Q: The target is a DUF6455 domain-containing protein from Rhodobacterales, possibly just one domain of it.

Target sequence: MFGFKKMDEHADLVGRMADALGVDLIEEMQAGRLAPQELRATVVRCVGCGGAEDCAHFLSAHPDGADHTPAYCRNKDLLETLRGA

Starting minibinder: MLLEQLSPSARKFIKKMYQHINLILYEAKRVEEAENLSKKEKKEIAEYLLRFMKFFLRIFKKAAKRTDDKSARETYKRAAANLEKIIERLEKN

This is the structural model for those sequences.
């Protein structure tokens, strides 16, 4: 719950992971498929993951995008569901 | 005033964003009134909520930059300016 620098860091990671999957979070929110409270929850789940370094490495290794999040990503179900929408 | 000039999706987006911002402000008030939290815990939770207000500020700014709709861009810029003022006030308290 704590660590405000972690919050900013994980918000960036959530955005970067969505971009890697080709999920436009702003468009999903504008379309009503992603509520603001759901976006807030993605950041919280990411903070609780503890895998920020592994996540950042994954993103660096996939500059052209990815079809799936890493298996450990706690936002896998949400992000891949949005991708299929 | 400008709401009628927005697309249905832009209206929905701005409405949901403001609804959640108001919820965060309500949560901040509830944390301040909580009897089971220390002063340190209340401060930590309040800073967490403030960080989310700043995150939503960045979303408004990104949405304003990305839209081709002039009316939506102005609405998002205004929302960003309003949220920035709220954040500044909360940071002083």
């Amino acid at each position: 719950m704590f660590g405000f620098k972690k919050m900013d860091e994980h918000a960036d990671l959530v955005g970067r992971m969505a971009d890697a999957l080709g999920v436009d979070l702003i468009e999903e929110m504008q379309a009503g498929r992603l509520a603001p409270q759901e976006l807030r929850a993605t950041v919280v789940r990411c903070v609780g993951c503890g895998g920020a370094e592994d996540c950042a490495h994954f993103l660096s290794a996939h500059p052209d995008g990815a079809d799936h999040t890493p298996a450990y990503c706690r936002n896998k179900d949400l992000l891949e569901t949005l991708r299929g929408a | 005033m400008l709401l009628e000039q927005l697309s249905p999706s832009a209206r929905k987006f701005i409405k949901k964003m403001y609804q959640h911002i108001n919820l965060i402000l309500y949560e901040a008030k509830r944390v301040e009134e909580a009897e089971n939290l220390s002063k340190k815990e209340k401060k930590e939770i309040a800073e967490y909520l403030l960080r989310f207000m700043k995150f939503f500020l960045r979303i408004f700014k990104k949405a304003a930059k990305r839209t081709d709709d002039k009316s939506a861009r102005e609405t998002y810029k205004r929302a960003a300016a309003n949220l920035e003022k709220i954040i500044e006030r909360l940071e002083k308290n």

A: All structures and binding effects here are model predictions, so experiments might show something different.

Q: The first step is S to R at position 9, in the binder's first helix, where serine grazes the target's Q30. Would it tighten or loosen the grip?

A: Tighten it, the predictions say. R9 packs against Q30 and forms a salt bridge with the target's E27, probably thanks to its reach and positive charge. This becomes the working design.

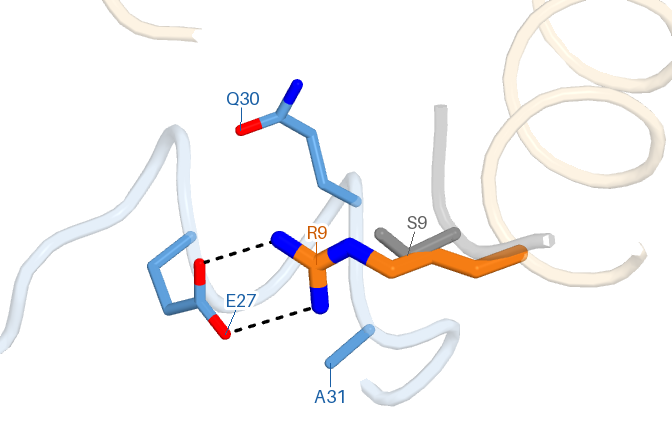
S to R at position 9 near the target's E27, Q30 and A31, with the old side chain gray, the new one orange and target residues blue. These views use one predicted model apiece and draw its polar contacts as dashes; a bond that most other predictions lack is treated as absent in the text.

Q: In the second helix, K62 lies against the target's I26. Any binding penalty from K to W at position 62?

A: Yes, a large predicted penalty, and the complex has no reliable pose. A rigid, bulky ring may not fit where flexible lysine does.

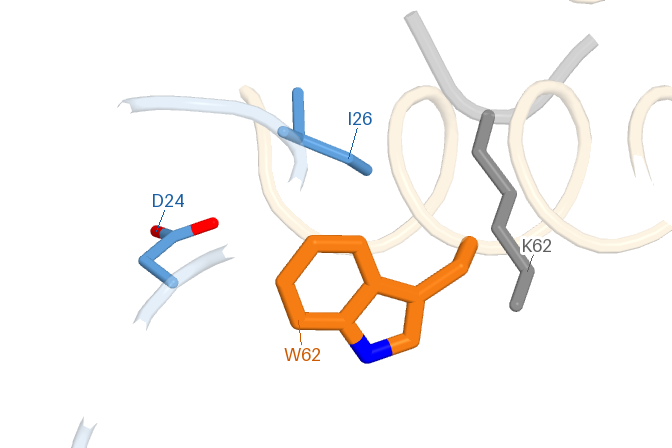
K to W at position 62, with the target's D24 and I26.

Q: Y48, in the same helix, contacts the target's F2 and M7. What's the binding outcome of Y to W at position 48?

A: A predicted improvement, so W48 joins the working design. It keeps M7 but not F2, while the binder's F55 gains M7 and its H20 loses a hydrogen bond to the target's R40. The larger ring may suit this hydrophobic patch, though the contacts alone don't explain the gain.

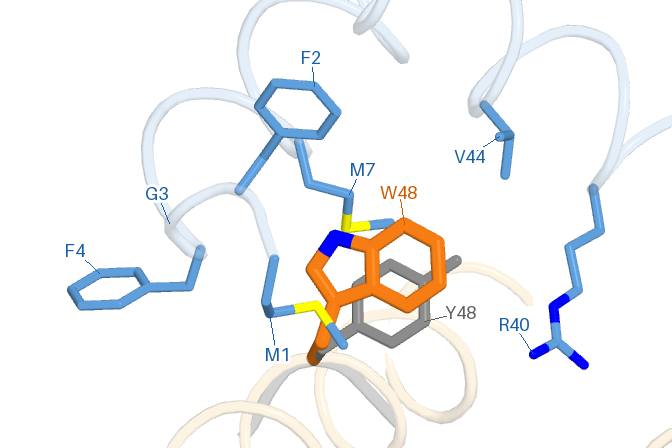
Y to W at position 48, with target residues including F2, F4 and M7.

Q: The first helix's M17 rests on the target's P36. How does M to E at position 17 fare against the working design?

A: It is predicted to fare far worse, with no dependable pose. Burying a charge against nonpolar proline is probably costly.

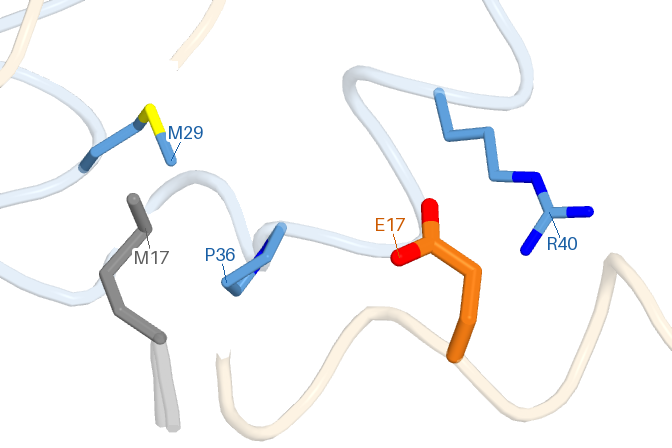
M to E at position 17, laid onto the earlier design's pose, with the target's M29, P36 and R40.

Q: R9 pairs with the target's E27 and packs against Q30. Is binding lost with R to N at position 9?

A: Yes, predicted binding declines, so R9 stays. Asparagine only brushes Q30 and A31, and the binder's F52 loses the target's V44. Like serine, it seems to lack the length and charge for the salt bridge.

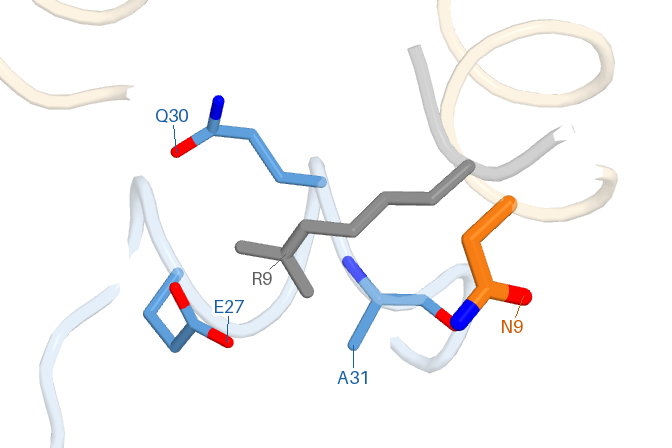
R to N at position 9, with the target's E27, Q30 and A31.

Q: In the first helix, F13 covers the target's M29 and Q30, and the binder's own E27 pairs with the target's R40. Would F to T at position 13 with E to A at position 27 tighten or loosen the grip?

A: Loosen it greatly in the model, leaving the pose uncertain. An aromatic ring and a salt-bridging charge go together, so neither can take the blame alone.

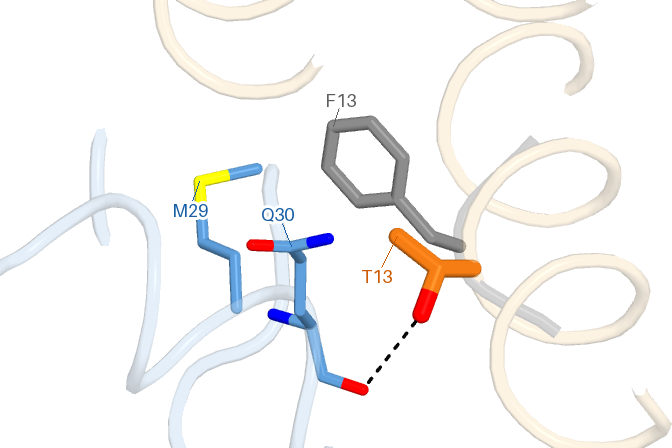
F to T at position 13, with the target's M29 and Q30.

Q: The second helix's F56 also contacts the target's P36. Any penalty from F to S at position 56?

A: Yes, a heavy one is expected. Serine makes no lasting target contact, and the binder's F55 loses M7. Replacing the ring with a small polar group likely leaves a hollow beside the proline.

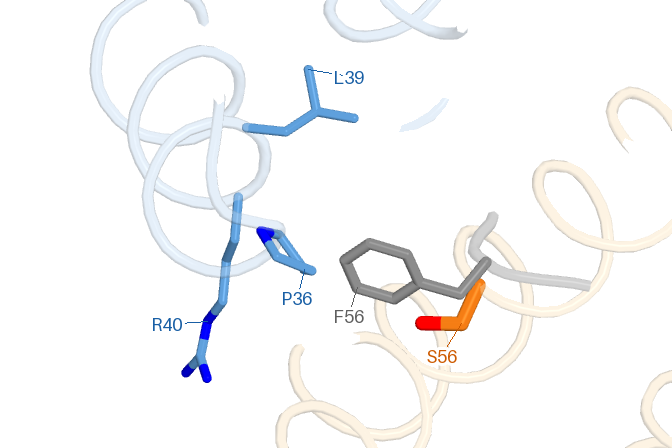
F to S at position 56, with the target's P36, L39 and R40.

Q: I45, earlier in that helix, has no consistent target contact in the working design. What comes of I to L at position 45?

A: No meaningful shift in predicted binding, and I45 stays. Leucine reaches the target's F2, but contact with this end of the chain apparently adds little.

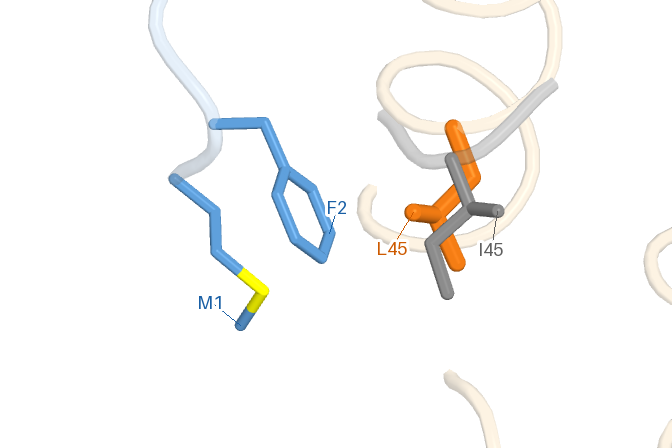
I to L at position 45, with the target's M1 and F2.

Q: The second helix's R51 packs against the target's F4 and M7 and forms a salt bridge with D8. How does R to T at position 51 fare?

A: Worse, by prediction. Threonine keeps only M7, and the binder's F55 loses M7, although its K62 picks up I26. Giving up the F4 and D8 contacts with little in return may explain the drop.

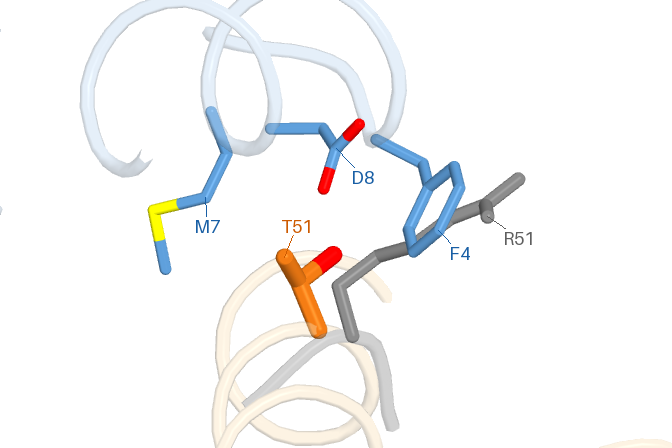
R to T at position 51, with the target's F4, M7 and D8.

Q: Further along, I59 sits against the target's I26 and M29. Is binding lost with I to V at position 59?

A: Yes, computed binding falls. Valine touches the same residues, and the binder's K62 gains I26, so the contacts don't explain it. The smaller side chain may simply fill the space less snugly.

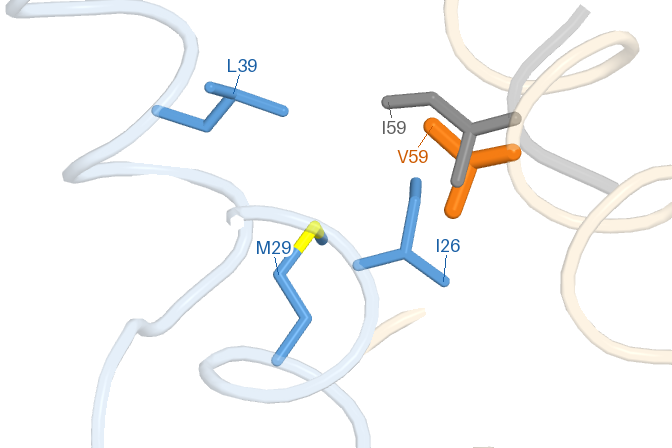
I to V at position 59, with the target's I26, M29 and L39.

Q: The binder's E27 pairs with the target's R40, and its second-helix E44 skims the target's M1. Would E to Q at position 27 with E to L at position 44 tighten or loosen the grip?

A: Loosen it, according to the model. Q27 offers R40 a hydrogen bond in place of the salt bridge, L44 finds no stable partner, and the binder's F55 loses A11. The missing charge pair is a plausible cause, but neither mutation is isolated.

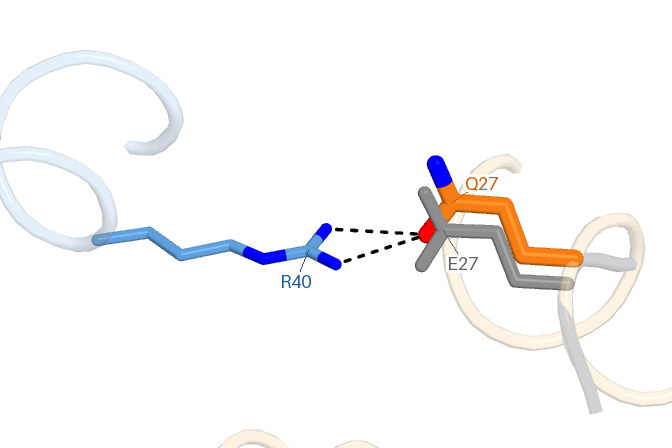
E to Q at position 27, with the target's R40.

Q: F52, in the middle of the second helix, contacts the target's M7, R40, V43 and V44. Any penalty from F to E at position 52?

A: Yes, a severe predicted penalty. Glutamate keeps M7 and R40, even forming a salt bridge with R40, but loses the valines, and the binder's F55 loses M7. The bridge probably cannot repay the cost of putting a charge in such hydrophobic surroundings.

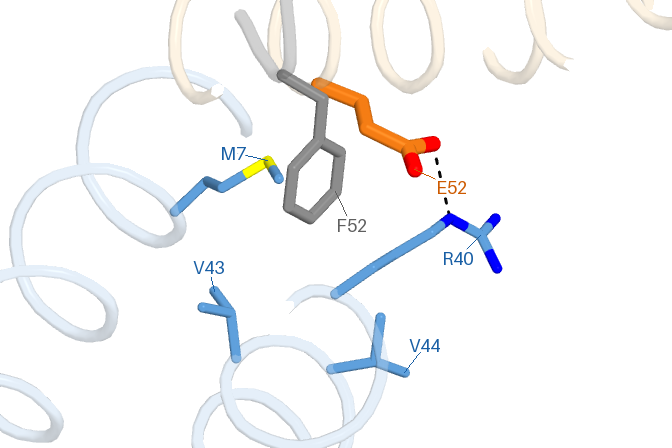
F to E at position 52, with the target's M7, R40, V43 and V44.

Q: The first helix's K16 leans on the target's P36. What's the outcome of K to N at position 16?

A: Predicted binding is about unchanged, and K16 stays. Asparagine still touches P36, suggesting that lysine's charge and length matter little here.

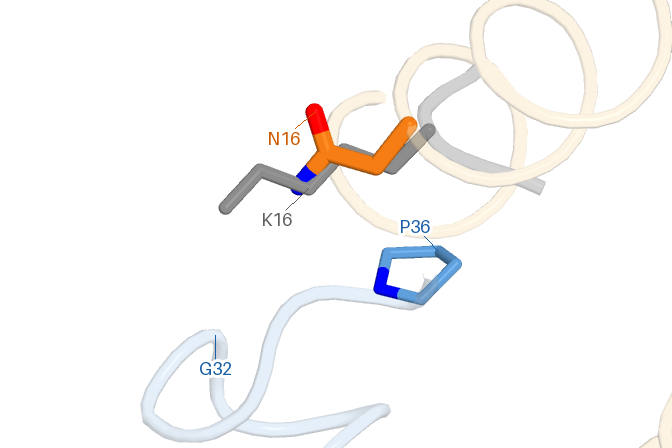
K to N at position 16, with the target's G32 and P36.

Q: Returning to F13, over the target's M29 and Q30, how does F to L at position 13 fare?

A: Far worse in the predictions, with no trustworthy pose. Leucine is hydrophobic too, so this site seems to need the size or flat face of the ring. That may also account for the earlier result involving T13.

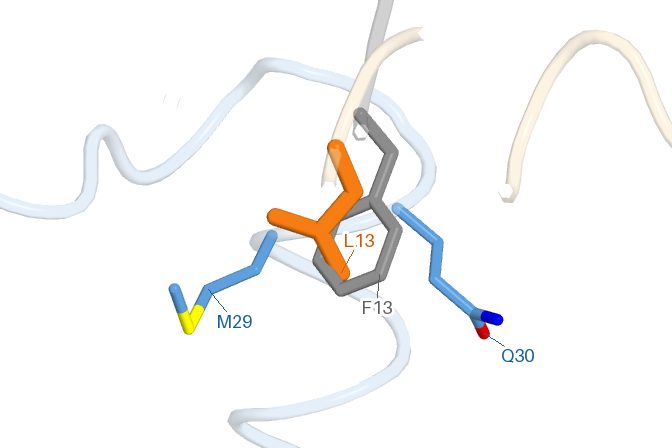
F to L at position 13, with the target's M29 and Q30.

Q: R51 contacts the target's F4, M7 and D8, while F52 contacts M7, R40, V43 and V44. Is binding lost with R to Q at position 51 plus F to L at position 52?

A: No, a gain is predicted, and both enter the working design. Q51 keeps only M7, and L52 keeps M7 and R40. Elsewhere in the binder, R58 takes over the salt bridge to D8, H20 regains its hydrogen bond to R40, and I59 reaches L39, though F55 loses M7.

Neither mutation can be credited alone. Unlike with T51, D8 finds another partner, and unlike E52, leucine keeps its site nonpolar. Both differences may help.

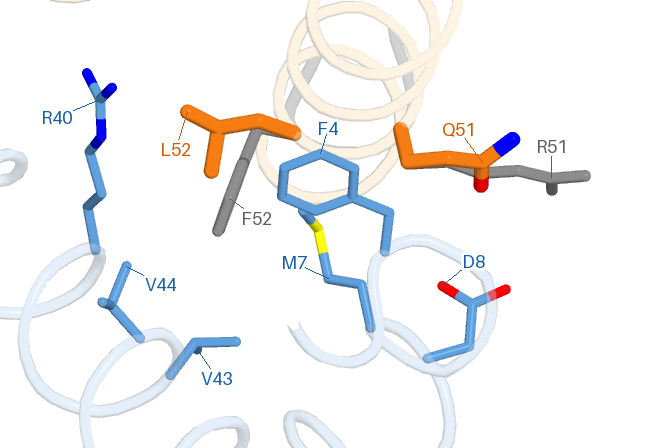
R to Q at position 51 and F to L at position 52, with the target's F4, M7, D8, R40, V43 and V44.

Q: In the first helix, M17 rests on the target's P36, while Y26 has no persistent target contact. Would M to V at position 17 with Y to D at position 26 tighten or loosen the grip?

A: The predicted grip loosens. V17 only grazes M29 and P36, and D26 makes no steady contact. The binder's I59 loses I26 and M29, while its Y76 gains a hydrogen bond to Q30. Poorer packing is a likely cause, but this step can't separate the mutations.

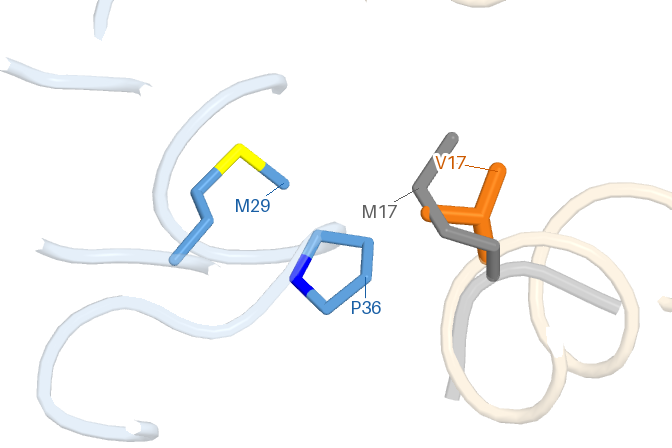
M to V at position 17, with the target's M29 and P36.

Q: Any penalty from M to V at position 17 alone, again replacing the methionine on P36?

A: Yes, a penalty is predicted, with the same contact changes, so the drop doesn't require D26. Short, branched valine probably can't fill methionine's space. Together with E17, this suggests a need for both length and nonpolar character.

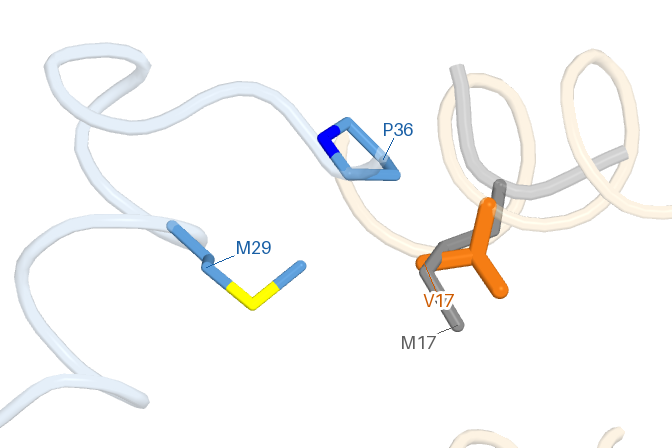
M to V at position 17 as a single mutation, with the target's M29 and P36.

Q: Which design comes out best overall?

A: The one carrying R9, W48, Q51 and L52. It is predicted to bind far better than the start, with a confidently modelled interface.

Final sequence: MLLEQLSPRARKFIKKMYQHINLILYEAKRVEEAENLSKKEKKEIAEWLLQLMKFFLRIFKKAAKRTDDKSARETYKRAAANLEKIIERLEKN

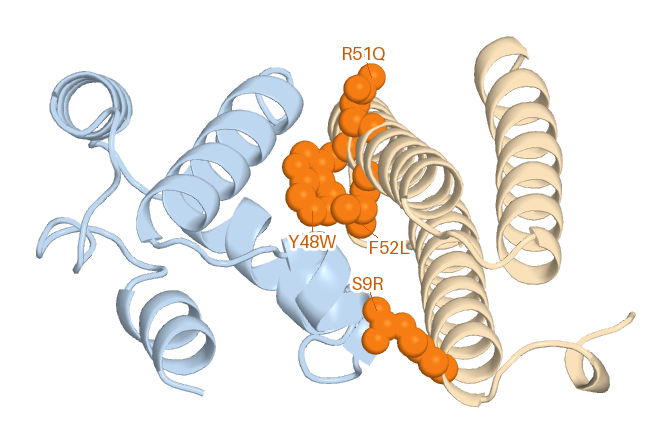
The final complex, with the target pale blue, the binder pale orange and side chains that differ from the start as orange spheres.

Q: What does this target want from a binder?

A: The predictions favor well-filled hydrophobic packing across the target's I26, M29 and P36, using the binder's F13, M17, F56 and I59. Around the target's M7, they favor W48 and a nonpolar residue at 52, with leucine doing well alongside Q51.

They also favor complementary charges: the binder's R9 for the target's E27, an arginine at 51 or 58 for D8, and probably the binder's E27 for R40. Positions 16 and 45 tolerate the substitutions tried.

Avoid shrinking the side chains at 13, 17, 56 or 59, placing acids at 17 or 52, or putting tryptophan at 62. Even a new salt bridge can come with weaker predicted binding when it replaces hydrophobic packing.